Target, the type IV secretion protein Rhs from Kingella kingae: MIFKKQPAHWVRALTAQECQLLRPIFRNSIRYESVRVVCGQFLPLQAAYTAMSPNGSIYLPPALFCDDFANAHTVQKNLFVHECVHVWQYGLGYPVLRCGVCLALQGGYFRQRAYRYQDYLATRTHLSRFNMEQQARMIADYFTLGDEFAEQRKSITPILQTFLQQPNNSALLPTHMRCT

Starting design, a 74-residue minibinder: DPFLNLVQQILYAAQDWLEDNGRAGFDLGDPEISSEEKRKALKEFAIDVPDENGVLSLDQIDDLLDRMKAAGAY

In silico complex, binder last:
């Protein structure tokens, strides 16, 4: 049977430096002391390069795991902030795991279809008009990418205005579960 | 196997949904619960998954559940 109890995983809290990275982004909208970074899979057959954050904690297969993401390369920081957006969504009451099923059934994870937000920046003026993966990629890109992203950051800033002011706001959560 | 990964996502999400809807005593991994009872619960989850524009048809849900059963999910 493929539905079974997860094996024991190596688990840690967020580091002080990780909290310092996240507090300017999420402010008081995440209960940082409750977040767990798990070295292991949430799903027994989870792919070796797939992170999941379905329940307020971050599950990272060994290939993705870092002792401290705050001191890691930009790609690793981008991944970490992306997963922390799902922690944020979950903490505000969003059904992250169920939405992931909905996106997967639409083929949203094929060729990263559900993550593509750039085509919608001209027509969607509020963060809530983006799906949970678009939100996570957009916020991660906004806060972790360097000066080469500066022009795109200008386009994103008005969409993120309410998040930047007060991220502890469930009205920011997606209003739809479409992969586009 | 992409399909088995999807099946696992569905089972874990359905279990989470059951708990959120006051049915925490219904364990999809419990061998004492029949395949018919598990299928009924999975179908209720699949119908109730929030969606404005991406809902599976009833035929697509039945096909998915048939494939999940054939894969040993319930």
């Amino acid at each position: 049977m493929i539905f079974k109890k997860q094996p024991a995983h190596w688990v840690r809290a967020l580091t002080a430096q990780e909290c310092q990275l996240l507090r300017p982004i999420f402010r008081n909208s995440i209960r940082y002391e409750s977040v767990r970074v798990v070295c292991g899979q949430f799903l027994p057959l989870q792919a070796a390069y797939t992170a999941m954050s379905p329940n307020g904690s971050i599950y990272l297969p060994p290939a993705l795991f870092c002792d401290d993401f705050a001191n890691a390369h930009t790609v690793q920081k981008n991944l970490f902030v992306h997963e922390c957006v799902h922690v944020w969504q979950y903490g505000l009451g969003y059904p992250v795991l169920r939405c992931g099923v909905c996106l997967a059934l639409q083929g949203g994870y094929f060729r990263q279809r559900a993550y593509r937000y750039q085509d919608y920046l001209a027509t969607r003026t509020h963060l809530s008009r983006f799906n949970m993966e678009q939100q996570a990629r957009m916020i991660a890109d906004y806060f972790t990418l360097g000066d080469e992203f500066a022009e795109q950051r200008k386009s994103i800033t008005p969409i993120l205005q309410t998040f930047l002011q007060q991220p502890n706001n469930s009205a920011l959560l997606p209003t739809h579960m479409r992969c586009t | 196997d992409p399909f088995l990964n999807l099946v696992q996502q569905i089972l874990y999400a359905a279990q989470d949904w059951l708990e959120d809807n006051g049915r925490a005593g219904f364990d999809l991994g419990d061998p004492e619960i029949s395949s018919e009872e598990k299928r009924k619960a999975l179908k209720e989850f699949a119908i109730d998954v929030p969606d404005e524009n991406g809902v599976l048809s009833l035929d697509q849900i039945d096909d998915l559940l048939d494939r999940m059963k054939a894969a040993g999910a319930y």

The site combines target loops, carrying Ile2, Phe3 and the stretch from Phe42 to Gln46, with a helical segment from Leu97 to Gln106. It is largely hydrophobic, with a positive charge at Arg98. The starting binder meets it mainly through helix 1.

Every structure and outcome here is computed, and none is measured. Each mutant is built from, and compared with, the best design so far, called the template.

## Mutant 1: Val7→Leu/Tyr12→Ala/Leu28→Phe

In binder helix 1, Val7 touches target Ile2, while Tyr12 lies against target Phe3, Phe42, Leu43 and Pro44 and hydrogen-bonds to the Lys4 backbone. Leu28, in a binder loop, also meets Phe3. With these substitutions, the binder's hold is predicted to loosen, so the starting design remains the template.

The mutant has no reliable modelled pose. Losing the tyrosine's ring and hydrogen bond is a plausible cause, but that substitution is not tested alone.

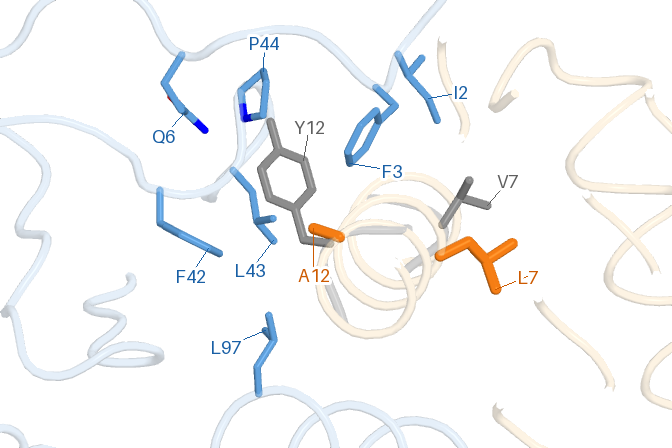
Tyr12→Ala and Val7→Leu laid onto the earlier pose near target Ile2, Phe3, Phe42, Leu43 and Pro44, with old side chains gray, new ones orange and target residues blue. Here and below, any dashes link polar atoms that lie close in one sampled model; the discussion ignores those that don't recur across predictions.

## Mutant 2: Ile10→Leu/Asp16→Leu/Ala73→Ser

On helix 1, Ile10 rests on target Val101, and Asp16 grazes target Leu97 and Arg98. The binder's loop residue Ala73 makes no lasting contact. Relative to the template, the set seems to disfavor complex formation in the prediction, and it is dropped.

The new contacts are uncertain. Removing a negative charge near Arg98 may hurt, as may reshaping the side chain beside Val101.

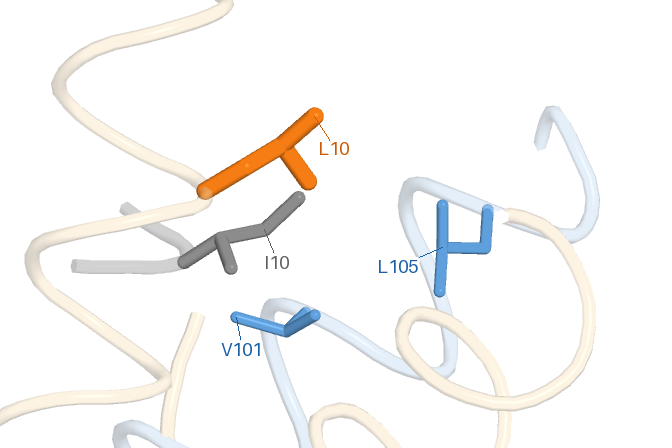
Ile10→Leu laid onto the earlier pose, with target Val101 and Leu105.

## Mutant 3: Gln15→Arg

Gln15, in helix 1, lies against target Phe3. Arginine weakens the predicted association, and the template stands.

No dependable pose shows why. Perhaps a longer, charged side chain sits less comfortably by this hydrophobic loop.

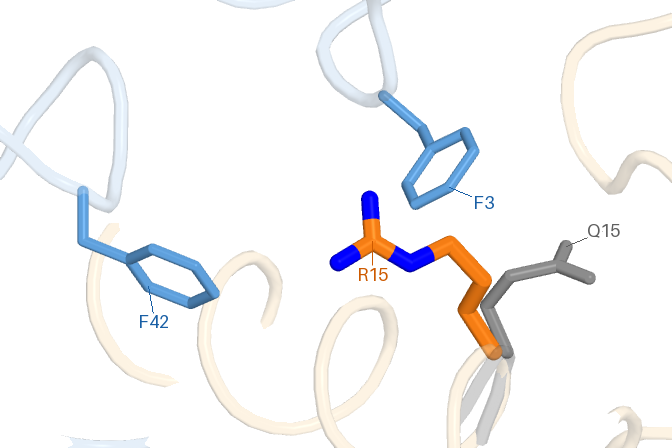
Gln15→Arg laid onto the earlier pose, with target Phe3 and Phe42.

## Mutant 4: Asp20→Glu

Asp20, further along helix 1, forms a salt bridge with target Arg98. With glutamate present, the binder's grip is expected to stay about the same, and aspartate is retained.

Glutamate keeps the charge while adding a methylene, which could explain the tolerance. The pose is too uncertain to show whether the bridge survives.

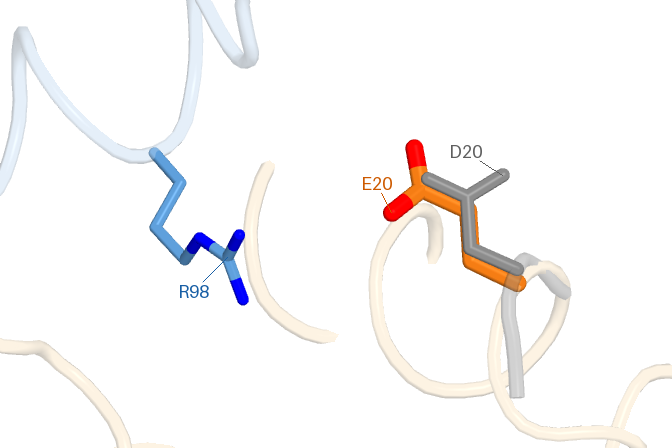
Asp20→Glu, with target Arg98.

## Mutant 5: Gln9→Met/Asp16→Leu/Phe45→Tyr

Gln9, in helix 1, contacts target Leu43, and binder Asp16 brushes target Leu97 and Arg98. Phe45, in helix 2, leans on that same arginine. Together the substitutions are predicted to disfavor complex formation, and none is kept.

Without a trustworthy pose, the cause stays open. Asp16→Leu also appears in mutant 2, which makes it a suspect, though both times it has company.

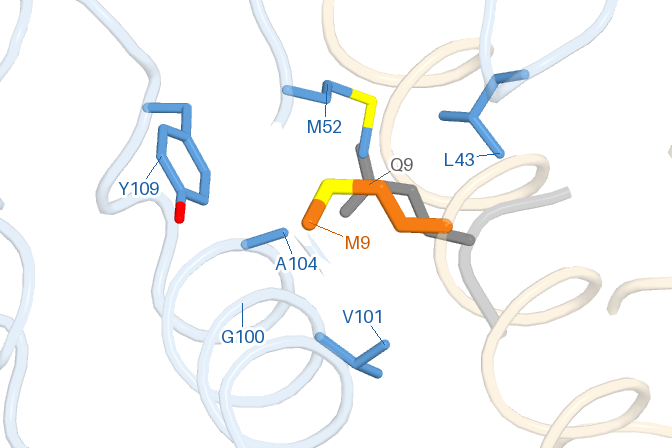
Gln9→Met, with target Leu43, Met52, Gly100, Val101 and Ala104.

## Mutant 6: Leu56→Phe

Leu56 reaches from a binder loop to target Leu105. Phenylalanine weakens the computed association, so leucine stays.

This mutant cannot be placed on the target with confidence. A rigid ring may fit poorly in the space that leucine occupies.

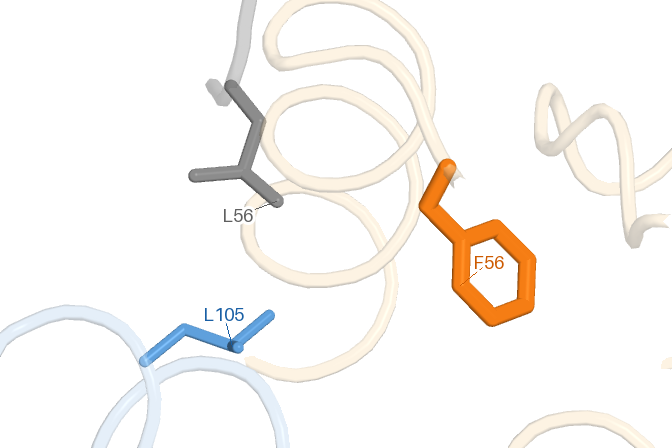
Leu56→Phe laid onto the earlier pose, with target Leu105.

## Mutant 7: Asn5→Phe/Gln9→Phe/Gly25→Asp

On helix 1, Asn5 only skims target Leu43, Leu45 and Gln46, and binder Gln9 touches Leu43. Gly25, in a binder loop, has no stable contact. Provided these substitutions are present, the binder's hold is predicted to tighten greatly. This mutant becomes the template.

Phe5 settles against the residues that asparagine skimmed. Phe9 spans target Leu43, Met52, Leu97, Gly100, Val101 and Ala104. Elsewhere, binder Asp16 meets target Leu97, binder Asp48 forms a salt bridge with target Arg98, and binder Val49 reaches target Cys102, while binder Val7 leaves target Ile2.

The rings probably bury hydrophobic surface that the polar amides covered poorly, although no substitution is isolated here.

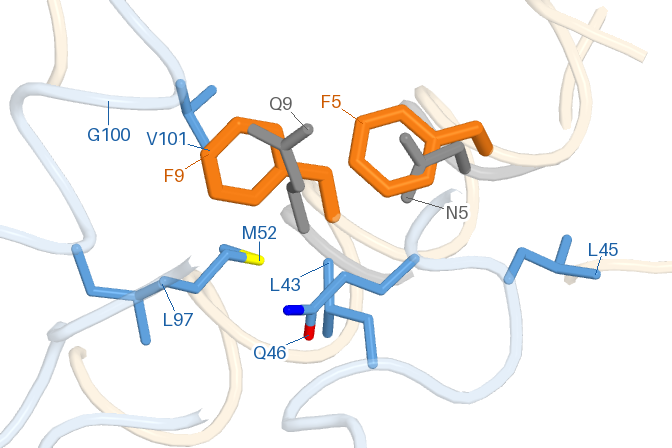
Gln9→Phe and Asn5→Phe, with target Leu43, Leu45, Gln46, Met52, Leu97, Gly100 and Val101.

## Mutant 8: Pro50→Leu

Pro50, in helix 2, touches target Met177 in the starting design but has no steady partner in the current template. Leucine seems to favor complex formation strongly in the prediction, and it joins the template.

Leu50 nestles against target Cys102 and Leu105. Binder Val7 and Gln8 regain target Ile2, with Gln8 hydrogen-bonding to its backbone. The binder gives up the Asp48 salt bridge and the contacts of Val49 with Cys102 and of Leu56 with Leu105.

Leucine likely helps by covering a hydrophobic patch. Replacing proline, which lacks a backbone NH, may also steady the helix.

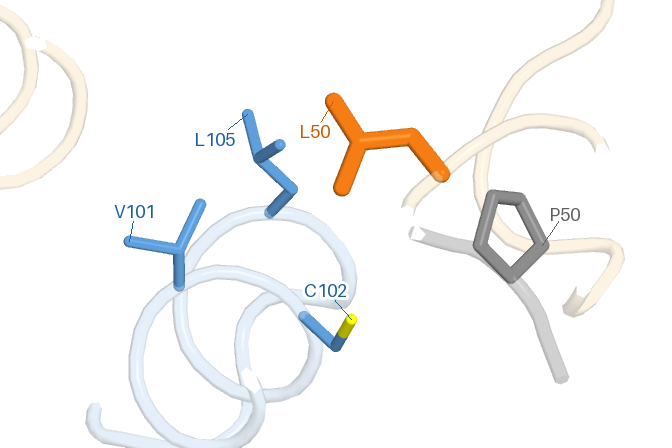
Pro50→Leu, with target Val101, Cys102 and Leu105.

## Mutant 9: Gly72→Arg

Gly72 sits in the binder's terminal loop without a regular target partner. Arginine does not appreciably alter the predicted association and is not adopted.

Arg72 also stays clear of the target, which probably explains the tolerance. Binder Val7 and Gln8 lose their contacts with target Ile2 at no evident cost.

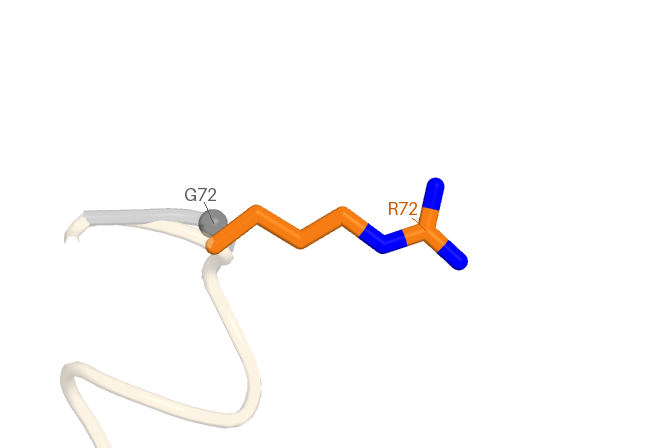
Gly72→Arg, with no target residue near enough to draw.

## Mutant 10: Phe9→Leu/Asn53→Ser/Ala71→Trp

Binder Phe9 fills the space between target Leu43 and the helical segment. Asn53, in helix 2, contacts target Met177, and Ala71, in helix 3, grazes target Ile2. With this set, the binder's hold is expected to loosen sharply. The template is unchanged.

Leu9 keeps only target Leu43 and Val101, Ser53 merely brushes target Cys102 and Met177, and Trp71 still just grazes Ile2. Binder Leu56 regains target Leu105, but helix 1 loses contacts with target Gln46 and Ile2. A poorly filled pocket at position 9 is a likely contributor, though the other substitutions may share the cost.

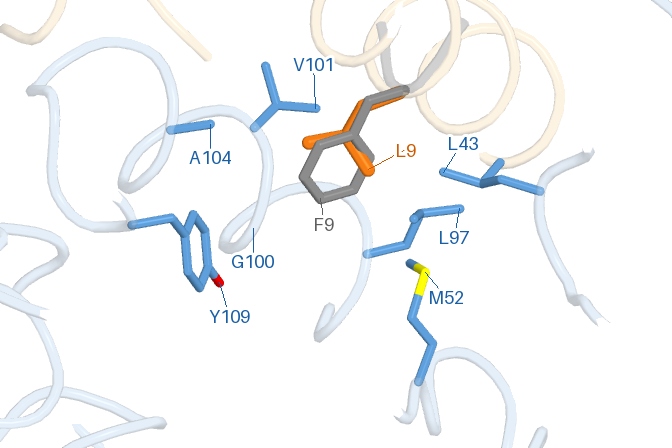
Phe9→Leu, with target Leu43, Met52, Leu97, Gly100, Val101 and Ala104.

## Mutant 11: Ile10→Pro

In this template, Ile10 of helix 1 makes only glancing contact with target Val101. Proline is predicted to disfavor complex formation severely and is discarded.

Pro10 touches Val101 just as lightly, but binder Phe5 shifts from target Leu43, Leu45 and Gln46 to Ala104. Proline probably distorts the main binding helix, displacing side chains some distance away.

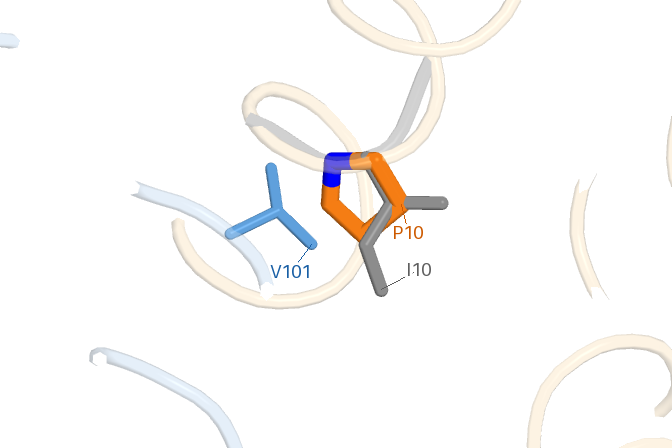
Ile10→Pro, with target Val101.

## Mutant 12: Phe9→Met

The binder's Phe9 ring links target Leu43 and Met52 with Leu97, Gly100, Val101 and Ala104. Methionine leaves the computed association about the same, and the template keeps phenylalanine.

Met9 retains Leu43, Gly100 and Val101. Binder Phe5 picks up target Met52 and binder Ile10 closes on Val101, while binder Asp16 leaves Leu97. A long, flexible side chain may adapt to the pocket, with neighbors covering the remainder. Methionine therefore need not be the culprit in mutant 5, though that background differs.

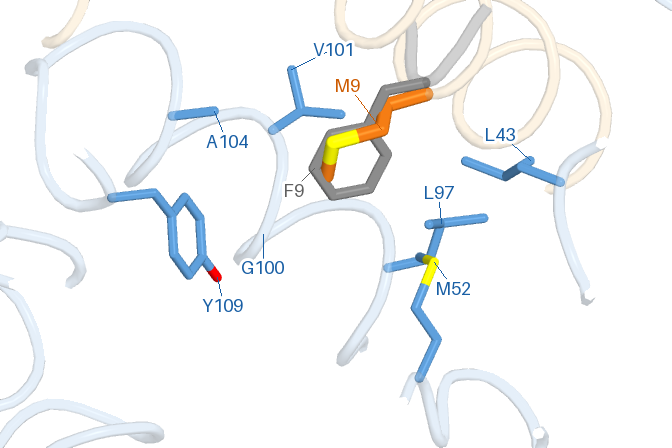
Phe9→Met, with target Leu43, Met52, Leu97, Gly100, Val101 and Ala104.

## Mutant 13: Ala71→Ile

Ala71, in helix 3, lies just within reach of target Ile2. Isoleucine seems to leave modelled complex formation essentially unaffected and is not carried forward.

Ile71 likewise only skims Ile2, and binder Leu64 loses target Leu105. Position 71 is probably too peripheral for extra bulk to bury much surface.

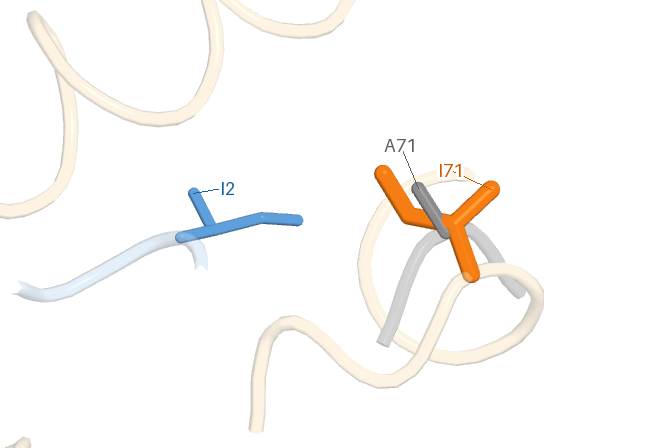
Ala71→Ile, with target Ile2.

## Mutant 14: Phe9→Ile

Binder Phe9 occupies the pocket that runs from target Leu43 to Gly100 and Ala104. Isoleucine weakens the predicted association, so phenylalanine stays.

Like leucine, Ile9 reaches only target Leu43 and Val101. Binder Ile10 gains Val101 and binder Asp16 loses target Leu97, as they do with methionine. Hydrophobicity alone appears insufficient: phenylalanine and methionine extend to Gly100, whereas the shorter, branched side chains do not.

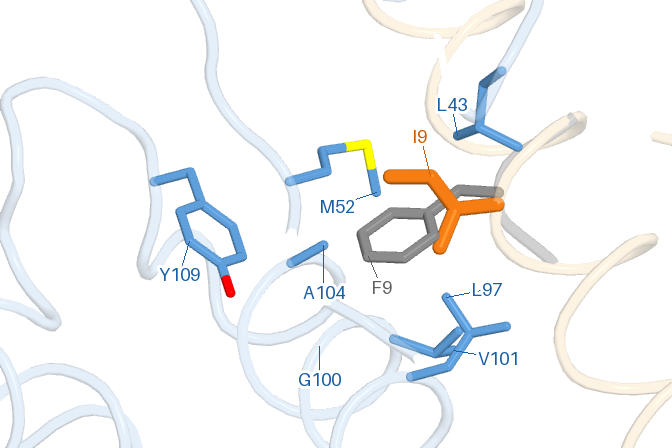
Phe9→Ile, with target Leu43, Met52, Leu97, Gly100, Val101 and Ala104.

## Mutant 15: Ala13→Val/Asp16→Glu/Leu64→Ala

On helix 1, Ala13 fits against target Leu97, Arg98 and Val101, while binder Asp16 touches Leu97 and forms a salt bridge with Arg98. Leu64, in helix 3, contacts target Leu105. With these substitutions, the binder's hold is predicted to loosen greatly, and the template stands.

Val13 loses Arg98, Glu16 makes no salt bridge and hardly reaches Leu97, and Ala64 only brushes Leu105. Other helix 1 contacts rearrange, with Leu6 moving from target Leu105 to Tyr109 and Phe9 leaving target Ala104. Valine may crowd a close approach, but its effect cannot be separated from those of the other substitutions.

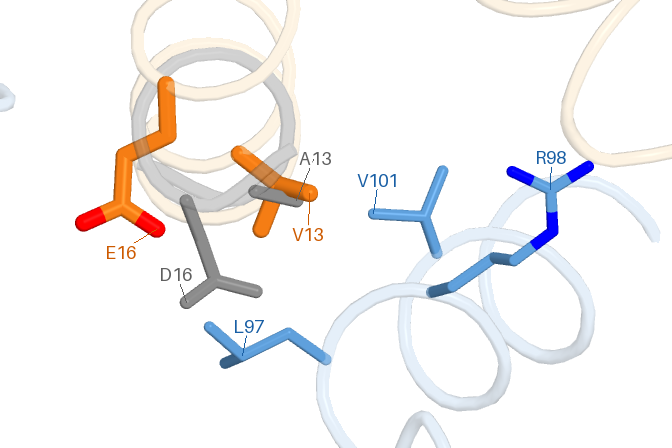
Ala13→Val and Asp16→Glu, with target Leu97, Arg98 and Val101.

## The resulting design

The best design overall: DPFLFLVQFILYAAQDWLEDNGRADFDLGDPEISSEEKRKALKEFAIDVLDENGVLSLDQIDDLLDRMKAAGAY

It carries Asn5→Phe/Gln9→Phe/Gly25→Asp from mutant 7 and Pro50→Leu from mutant 8. It is predicted to bind far better than the start, with a confidently modelled interface.

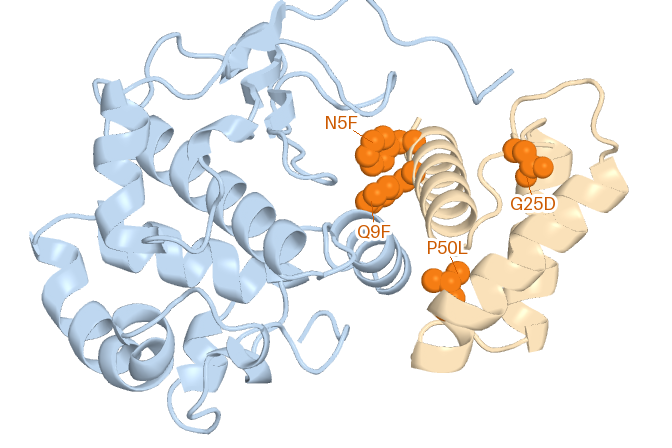
The whole final complex, with the target pale blue, the binder pale orange and side chains that differ from the start as orange spheres.

## What this target wants

The predictions favor an unbroken helix 1 with a large hydrophobic face. Binder position 9 needs reach into the pocket between target Leu43 and Gly100, which phenylalanine or methionine supplies. Phenylalanine at position 5 covers the adjoining target loop, though its separate contribution is unknown. In helix 2, leucine at position 50, against target Cys102 and Leu105, gives the clearest gain from a single substitution.

The favored design also keeps Gln8 and Tyr12 for hydrogen bonds to the target backbone, Gln15 beside target Phe3, a small Ala13, and Leu64 on target Leu105. Its Asp16 and Asp20 pair with target Arg98. Most of these preferences rest on modelled contacts or combined substitutions and are less certain.

The predictions argue against proline within helix 1 and short, branched side chains at position 9 and, in the starting background, against arginine at 15 or phenylalanine at 56. Extra bulk at the peripheral positions 71 and 72 brings no predicted benefit.